The target is a helix-turn-helix protein from Pelotomaculum.

Target sequence: MRPTALKLARIKAGLRQNEVSSATGIAITTLSRLENRKARPSLMVLQKLSKVLNTPLDQLAQDYPIKEAQ

Starting antibody Fv, numbered sequentially along each chain: VH: QVQLQQPGTELVNPGASLKMSCKTSGYTFTDYFLHWVKQTPGQGLEWIGAILPLGSYTSYSQKFKGKATLTTDTSSSTAYMQLSSLTSEDSAVYYCARWASYDGHYWGQGTSVTVSS VL: QIVLTQSPSSLAVSVGEKVTLSCKSSQSLSVGDTKYNNLAWYQQKSGRSPKLLLHWAFTRASGVPDRFTGSGSGTDFTLTISSVKAEDLAVYYCQQSQKNPRTFGGGTKLEIK

This is the structural model for those sequences.
């Protein structure tokens, strides 16, 4: 299975999952599940990731149906 | 069975505004970005921008800021693009598209806009 | 923004011939040191909307025949049609998704002799 756009963006940024977790406040386990297609991101999670990874939000969103916040 | 339905043609006057529709079906409208693309013989395919209906998040190409405005109506699962201050350079075919690498790429049939002088 | 330059602008070939189409990017489309590149190929037949052929430079979309293959990385990409069929008459576009705004190449028109 191909890597998610989220995982690829993290690798391109040269960041480990714990560094993204620290920068965004997203739990490492949540980030791992998103990268492995085992969870759907909310818009708020995508906004945080887009900022930290300097990657367009719609590009990060390509691998998921997006869920409503909360 | 994802479908994006667009009106076939629009004839409009210079200086007017035009709001065109992209009616979606076959998927959960709020879950995916919709993209808009302009096609002309001289400039080919140009990305205008994208909208996520959930939260009305938009992203625009700099070239189209001030020209195009993207909106949605969740109750009818319809996306809209409004073009302002029309000129002959706005004559083109305009597509809406849903691009999801995991779930496929779907395009509308396109709306052919002619701005008469 | 990232400029994509396609060549040739047009060509005519006979059914059964091999065709190679070029797309060159002004900036790298590579994702780090992975094999993945943020480049897609589209086919557009006259009067129709574009149809995705390949994404990530080499991955065929569902239902696309295996005679369509993609190769290249970084800034230089190739679409190959191993044995052209009459139904392959179309304009072929590359598109990058590395950075917004997403951009398209100018297209290559493939004609059948």
């Amino acid at each position: 299975m191909r890597p998610t756009a989220l995982k690829l963006a993290r690798i391109k940024a040269g960041l480990r999952q714990n560094e993204v977790s620290s920068a965004t406040g997203i739990a490492i386990t949540t980030l791992s599940r998103l990268e492995n297609r085992k969870a759907r991101p909310s818009l708020m999670v995508l906004q945080k990731l887009s900022k930290v990874l300097n990657t367009p939000l719609d590009q990060l969103a390509q691998d998921y149906p997006i869920k409503e916040a909360q | 069975q994802v479908q994006l339905q667009q009106p076939g043609t629009e004839l409009v006057n210079p200086g007017a505004s035009l709001k065109m529709s992209c009616k979606t079906s076959g998927y959960t409208f709020t879950d995916y970005f919709l993209h808009w693309v302009k096609q002309t013989p001289g400039q080919g395919l140009e990305w205008i921008g994208a909208i996520l209906p959930l939260g009305s998040y938009t992203s625009y190409s700099q070239k189209f800021k001030g020209k195009a405005t993207l909106t949605t109506d969740t109750s009818s699962s319809t996306a809209y693009m409004q073009l302002s201050s029309l000129t002959s350079e706005d004559s083109a075919v305009y597509y809406c598209a849903r691009w999801a690498s995991y779930d496929g790429h779907y395009w509308g049939q396109g709306t052919s806009v002619t701005v008469s002088s | 923004q990232i400029v994509l330059t396609q060549s040739p602008s047009s060509l005519a070939v006979s059914v059964g011939e091999k065709v190679t189409l070029s797309c060159k990017s002004s900036q790298s489309l590579s994702v780090g040191d992975t094999k993945y590149n943020n480049l897609a190929w589209y086919q557009q037949k006259s009067g129709r909307s574009p149809k995705l052929l390949l994404h990530w430079a080499f991955t065929r979309a569902s239902g696309v025949p295996d005679r369509f293959t993609g190769s290249g990385s970084g800034t230089d990409f190739t679409l190959t049609i191993s044995s052209v069929k009459a139904e392959d008459l179309a304009v072929y576009y590359c598109q990058q998704s590395q950075k917004n705004p997403r951009t398209f190449g100018g297209g290559t028109k493939l004609e059948i002799k």

All structures and binding effects described here come from computation rather than experiment.

## Trial 1

Heavy Tyr57 to Phe removes the hydroxyl from a CDR-H2 ring that rests against target Leu57. The variant scores level with the parent sequence (the running best, here the starting design) and is not kept. Phe keeps the contact, suggesting that the hydroxyl contributes little.

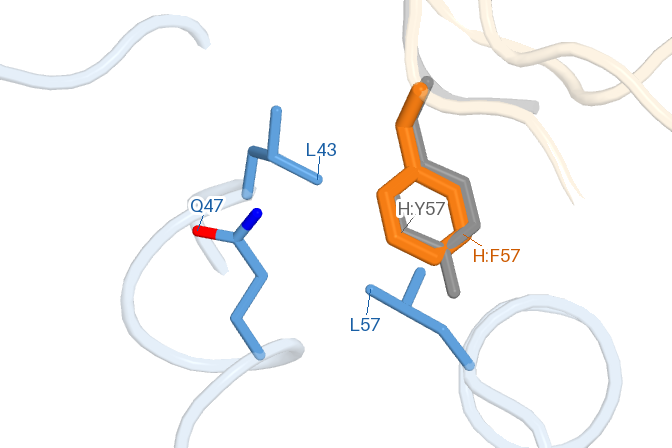
Heavy Tyr57 to Phe, with the old side chain gray, the new one orange, and target Leu43, Gln47 and Leu57 blue. These views use one predicted model apiece and draw its polar contacts as dashes; only those that persist from model to model count as bonds in the text.

## Trial 2

Heavy Gly55, a CDR-H2 residue that grazes target Leu43, changes to Leu. The edit is predicted to impair binding severely and is dropped. No reliable complex emerges; the loop may need glycine's small size or backbone freedom.

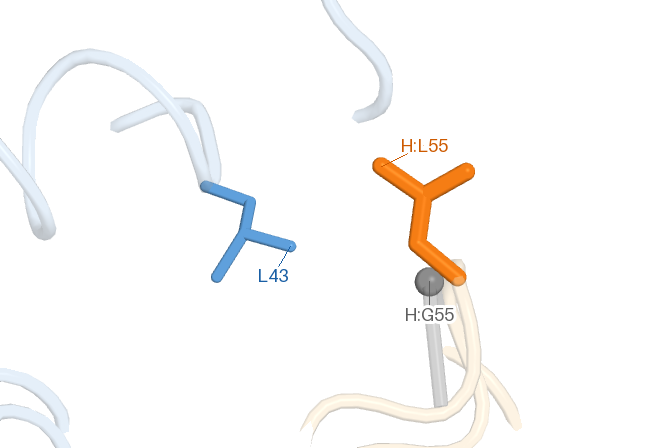
Heavy Gly55 to Leu, near target Leu43.

## Trial 3

Heavy Leu54 to Glu alters a CDR-H2 contact with target Glu68, while light Tyr36 to Phe alters a CDR-L1 contact with target Arg2, Pro3 and Leu8. The pair scores far below the parent sequence and is discarded. The binding position becomes uncertain. Repulsion between the glutamates is plausible, but the lost hydroxyl could also matter.

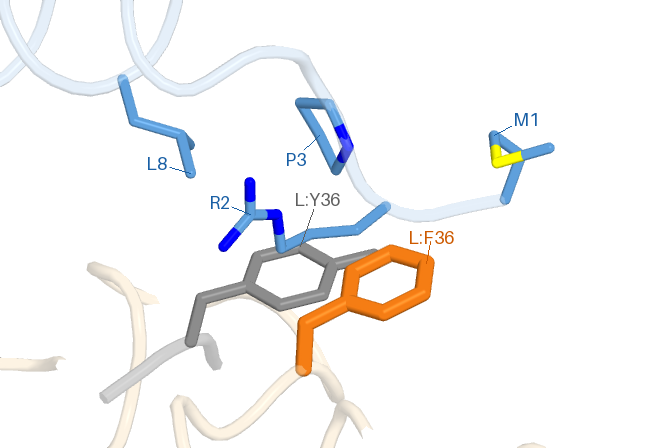
Light Tyr36 to Phe, beside target Arg2, Pro3 and Leu8.

## Trial 4

Heavy Leu52 to Ala shortens a CDR-H2 side chain lying against target Leu43 and Ile66. Predicted binding is essentially unchanged, and Leu stays. Ala52 and heavy Pro53 now meet target Glu68, which also forms backbone hydrogen bonds with heavy Leu54 and Ser56. These may offset the lost hydrophobic contacts, including that of heavy Tyr32 with target Pro65.

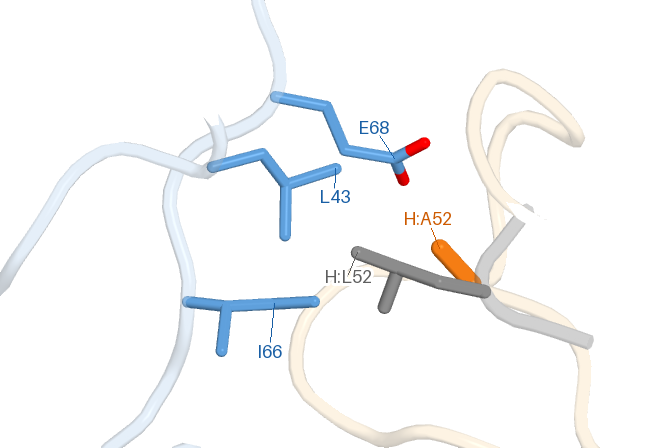
Heavy Leu52 to Ala, with target Leu43, Ile66 and Glu68.

## Trial 5

Heavy Leu54 to Ala trims the side chain that touches target Glu68. The variant scores about the same as the parent sequence and is set aside. Ala only brushes target Leu43 and Glu68, so leucine's contact with this charged residue appears dispensable.

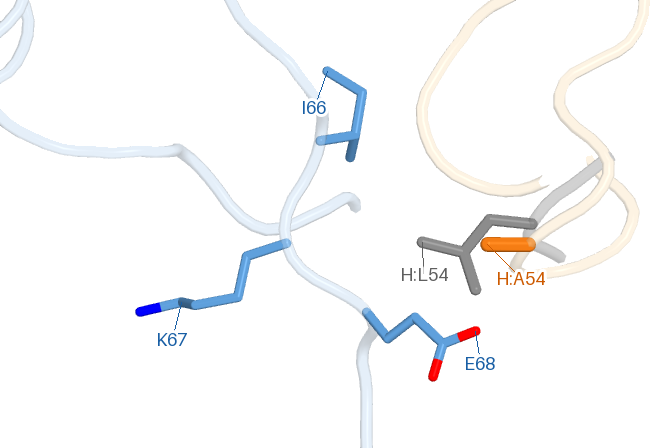
Heavy Leu54 to Ala, near target Ile66, Lys67 and Glu68.

## Trial 6

The edits are heavy Phe33 to Lys and light Thr34 to Met. Phe33, in CDR-H1, contacts target Leu57, Asp58, Ala61 and Ile66; Thr34, in CDR-L1, skims target Leu8 and Ile11. The variant is predicted to bind far worse and is rejected. It has no dependable placement. A charge on this largely hydrophobic patch is a likely cause, although Met is not tested separately.

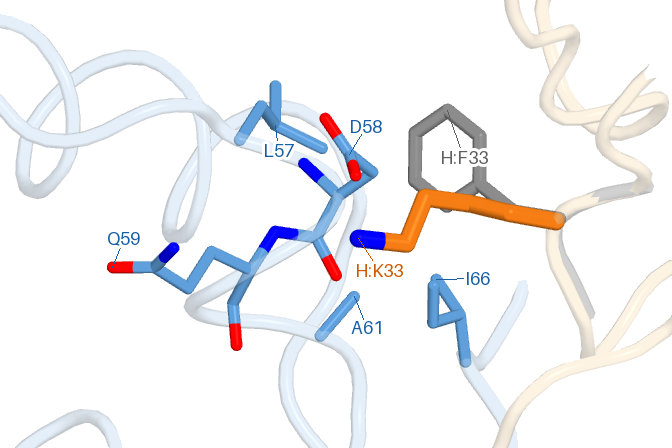
Heavy Phe33 to Lys, overlaid on the parent sequence's pose, with target Leu57, Asp58, Ala61 and Ile66.

## Trial 7

Heavy Leu54 to Gly removes the side chain beside target Glu68, and light Val31 to Ile enlarges a CDR-L1 residue touching target Leu8. Together they are predicted to improve binding, and both enter the parent sequence. Gly54 makes no persistent contact, while Ile31 stays against target Leu8. Fuller hydrophobic packing or a freer loop could be responsible; the trial cannot separate them.

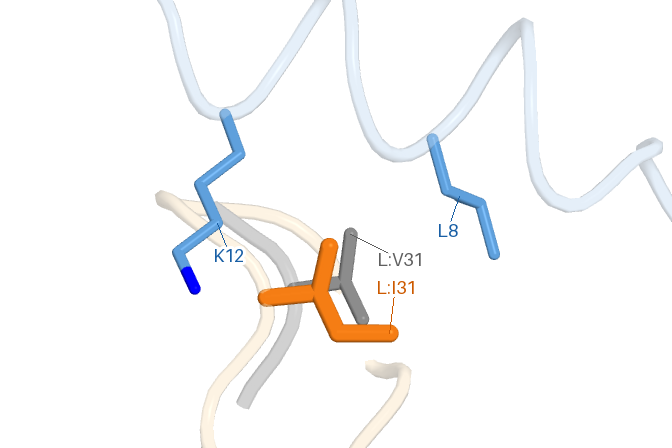
Light Val31 to Ile, beside target Leu8 and Lys12.

## Trial 8

Heavy Phe33 to Arg replaces the ring on target Leu57, Asp58, Ala61 and Ile66. It comes with light His55 to Glu, at a framework position marginally touching target Arg2. The combination scores far below the parent sequence and is dropped. Its docking is unresolved. As in trial 6, a positive charge seems a poor substitute for Phe, even near target Asp58, but the second edit again clouds the cause.

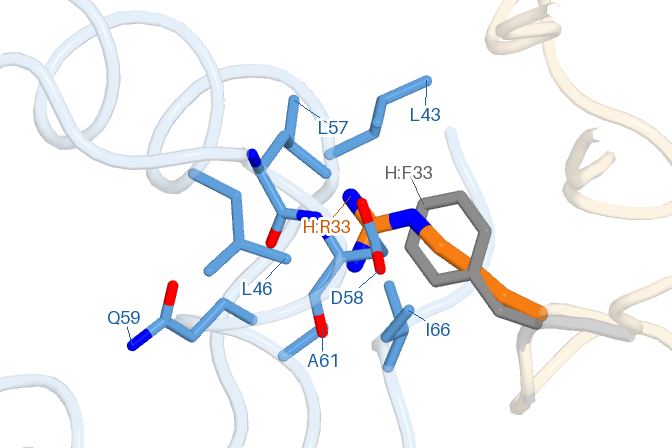
Heavy Phe33 to Arg, overlaid on the parent sequence's pose, with target Leu57, Asp58, Ala61 and Ile66.

## Trial 9

Heavy Ser56, in CDR-H2 and just within reach of target Leu43, changes to Ile. This is predicted to diminish binding sharply, so Ser remains. Ile makes fuller contact with target Leu43, but heavy Ser101 loses a hydrogen bond to target Arg2. The contacts do not readily explain so large a loss; a branched side chain may strain the loop.

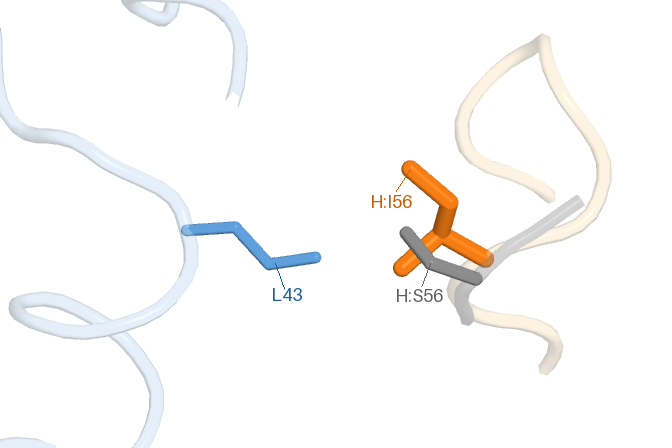
Heavy Ser56 to Ile, beside target Leu43.

## Trial 10

Light Arg102 to Lys changes the CDR-L3 residue that forms a salt bridge with target Asp58. The edit is predicted to boost binding and is carried forward. The salt bridge survives. Heavy Ser101 trades its bond to target Arg2 for contact with target Gln62, light Thr34 and Tyr36 gain contacts, and light Trp56 loses some. The smaller charged group may let the interface settle more favorably.

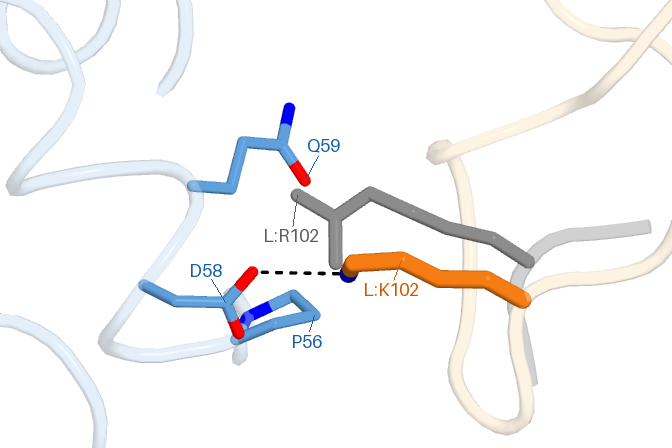
Light Arg102 to Lys, with target Pro56, Asp58 and Gln59.

## Trial 11

Light Ser97 to Arg lengthens a CDR-L3 residue in slight contact with target Gln59. The variant is predicted to bind worse and is not kept. Arg is just as peripheral, though light Trp56 regains target Leu8. The contacts leave the decline unexplained; bulk or charge without a partner may be costly.

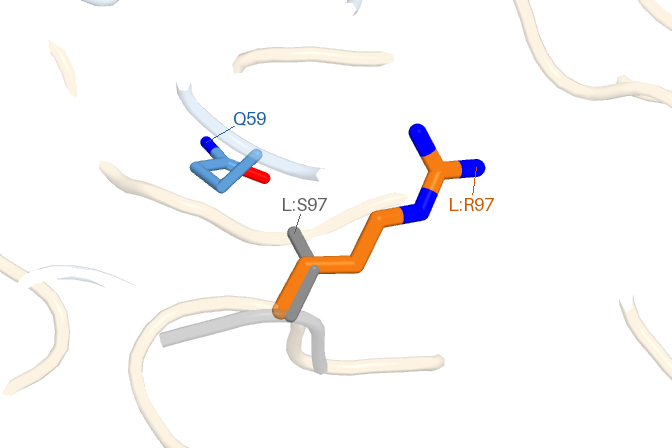
Light Ser97 to Arg, near target Gln59.

## Trial 12

Light Gln98, a CDR-L3 residue that grazes target Lys12, Pro56 and Gln59, changes to Trp. The variant scores far above the parent sequence and replaces it. Trp lies against target Ala5, Ala9, Thr55 and Gln59, where the small alanines probably leave room for a broad ring. Target Gln62 also gains a backbone hydrogen bond with heavy Tyr102 and a hydrogen bond with light Trp56.

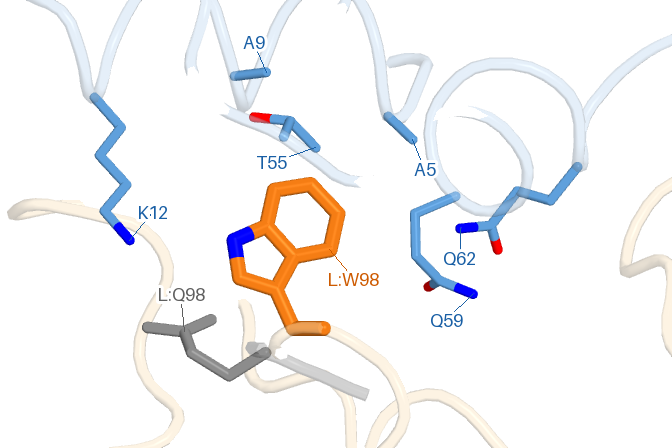
Light Gln98 to Trp, with target Ala5, Ala9, Thr55 and Gln59.

## Trial 13

Light Ser97 to Ala removes a hydroxyl at the margin of target Gln59. Predicted binding hardly shifts, and Ser is retained. Ala makes the same faint contact. Taken with trial 11, this suggests that small size matters more here than hydrogen bonding.

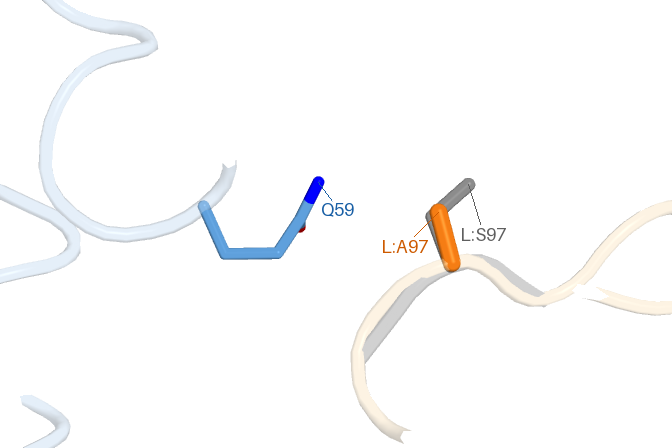
Light Ser97 to Ala, near target Gln59.

## Trial 14

Heavy Ala100 to Ile enlarges a CDR-H3 residue that skims target Gln62, and light Trp98 to Pro replaces the ring on target Ala5, Ala9, Thr55 and Gln59. The pair is predicted to impair binding greatly and is discarded. Both new residues make only glancing contacts, and heavy Tyr102 loses its hold on target Gln62, Asp63 and Tyr64. Removing Trp probably matters, though Ile may also disturb CDR-H3.

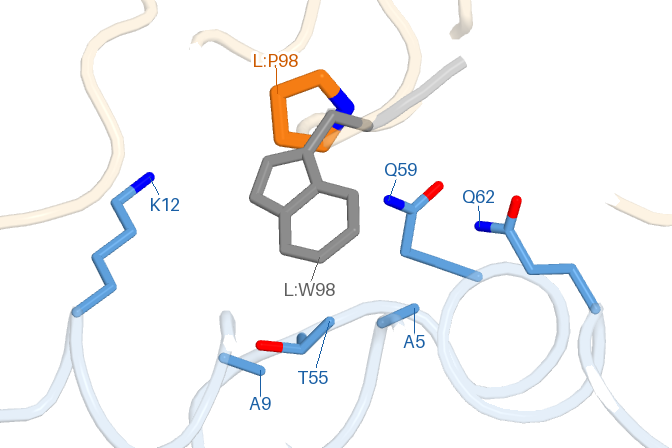
Light Trp98 to Pro, with target Ala5, Ala9, Lys12 and Gln59.

## Trial 15

Light Asn100, which rests on target Pro56 from CDR-L3, changes to Tyr. The result scores far below the parent sequence, which stands. Tyr keeps that contact and hydrogen-bonds to target Asp58, but heavy Ser101, heavy Tyr102 and light Trp56 each lose an interaction with target Gln62. The larger ring may shift the binder, costing more than the new bond supplies.

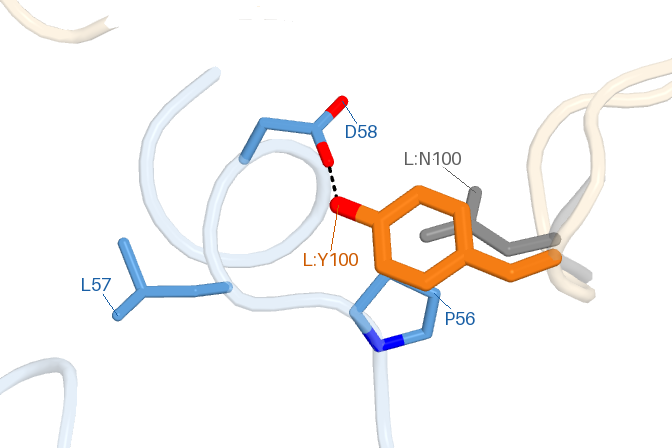
Light Asn100 to Tyr, with target Pro56, Leu57 and Asp58.

## Trial 16

Heavy Asp31 to Lys reverses a CDR-H1 charge paired with target Arg40, while light Trp98 to Asn replaces the ring on target Ala5, Ala9, Thr55 and Gln59. This variant is predicted to bind much worse and is rejected. Lys31 keeps aspartate's contacts with target Pro65 and Ile66 but puts a like charge beside target Arg40. Asn98 offers only a hydrogen bond to target Lys12. Repulsion and lost packing could both contribute.

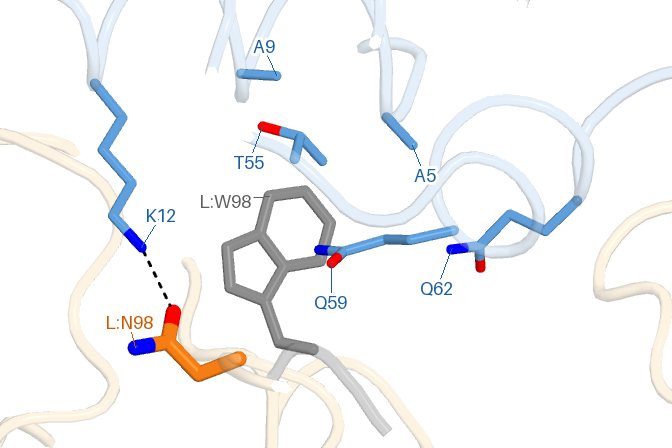
Light Trp98 to Asn, with target Ala5, Ala9, Lys12 and Gln59.

## Trial 17

Heavy Tyr102 to Phe alters a CDR-H3 residue that lies along target Asp63, Tyr64 and Pro65 and forms a backbone hydrogen bond with target Gln62. The two versions score alike, so Tyr stays. Phe preserves all these interactions, implying that the hydroxyl is unnecessary.

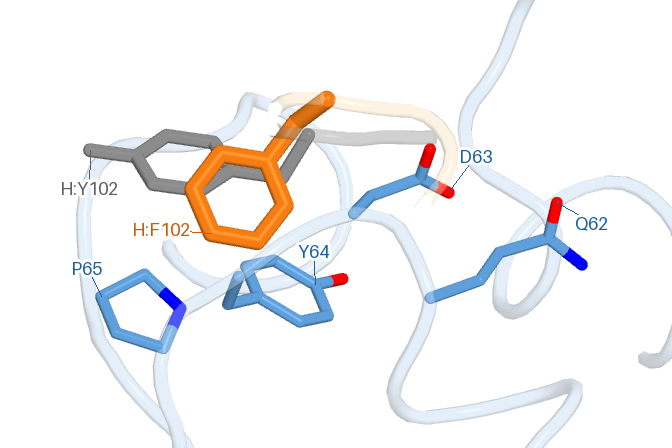
Heavy Tyr102 to Phe, with target Gln62, Asp63, Tyr64 and Pro65.

## Trial 18

Heavy Tyr102 to Trp places a larger ring along the same stretch, target Gln62 to Pro65. It is predicted to bind about equally well and is not adopted. Trp keeps the contacts and adds a hydrogen bond to the backbone of target Tyr64, while heavy Tyr32 loses target Pro65, as it does with Phe. Any of the three aromatic rings appears adequate.

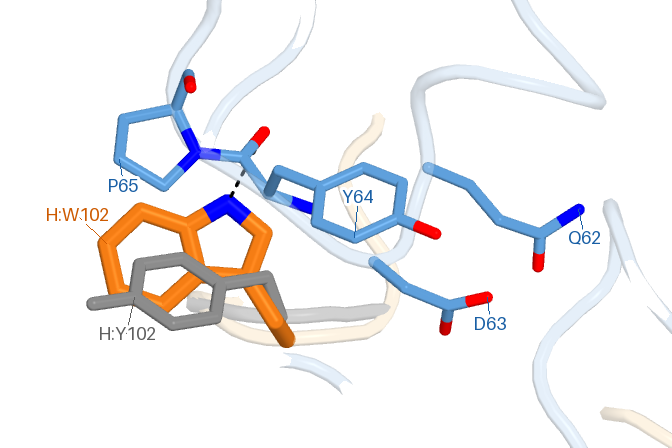
Heavy Tyr102 to Trp, with target Gln62, Asp63, Tyr64 and Pro65.

## The resulting design

The best design carries heavy Leu54 to Gly, light Val31 to Ile, light Arg102 to Lys and light Gln98 to Trp. It is predicted to bind far better than the start, with a confidently modelled interface.

Final sequence: VH: QVQLQQPGTELVNPGASLKMSCKTSGYTFTDYFLHWVKQTPGQGLEWIGAILPGGSYTSYSQKFKGKATLTTDTSSSTAYMQLSSLTSEDSAVYYCARWASYDGHYWGQGTSVTVSS VL: QIVLTQSPSSLAVSVGEKVTLSCKSSQSLSIGDTKYNNLAWYQQKSGRSPKLLLHWAFTRASGVPDRFTGSGSGTDFTLTISSVKAEDLAVYYCQQSWKNPKTFGGGTKLEIK

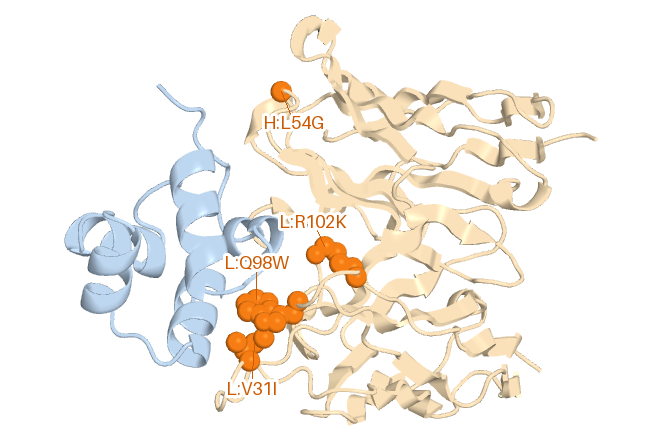
The final complex, with the target pale blue, the binder pale orange and the changed side chains as orange spheres.

The predictions favor Trp at light 98, covering target Ala5, Ala9, Thr55 and Gln59, and Lys over Arg at light 102, opposite target Asp58. They favor an aromatic ring at heavy 102 and intact contacts around target Gln62. Less certainly, because the evidence comes from paired edits, they favor Phe at heavy 33 on the hydrophobic patch, Asp at heavy 31 opposite target Arg40, and Ile at light 31 against target Leu8, together with Gly at heavy 54.

They disfavor the bulkier side chains tried at heavy 55 and 56 and light 97 and 100, and probably also a positive charge at heavy 31 or 33. An added contact with this target does not by itself improve predicted binding, particularly when established contacts are lost elsewhere.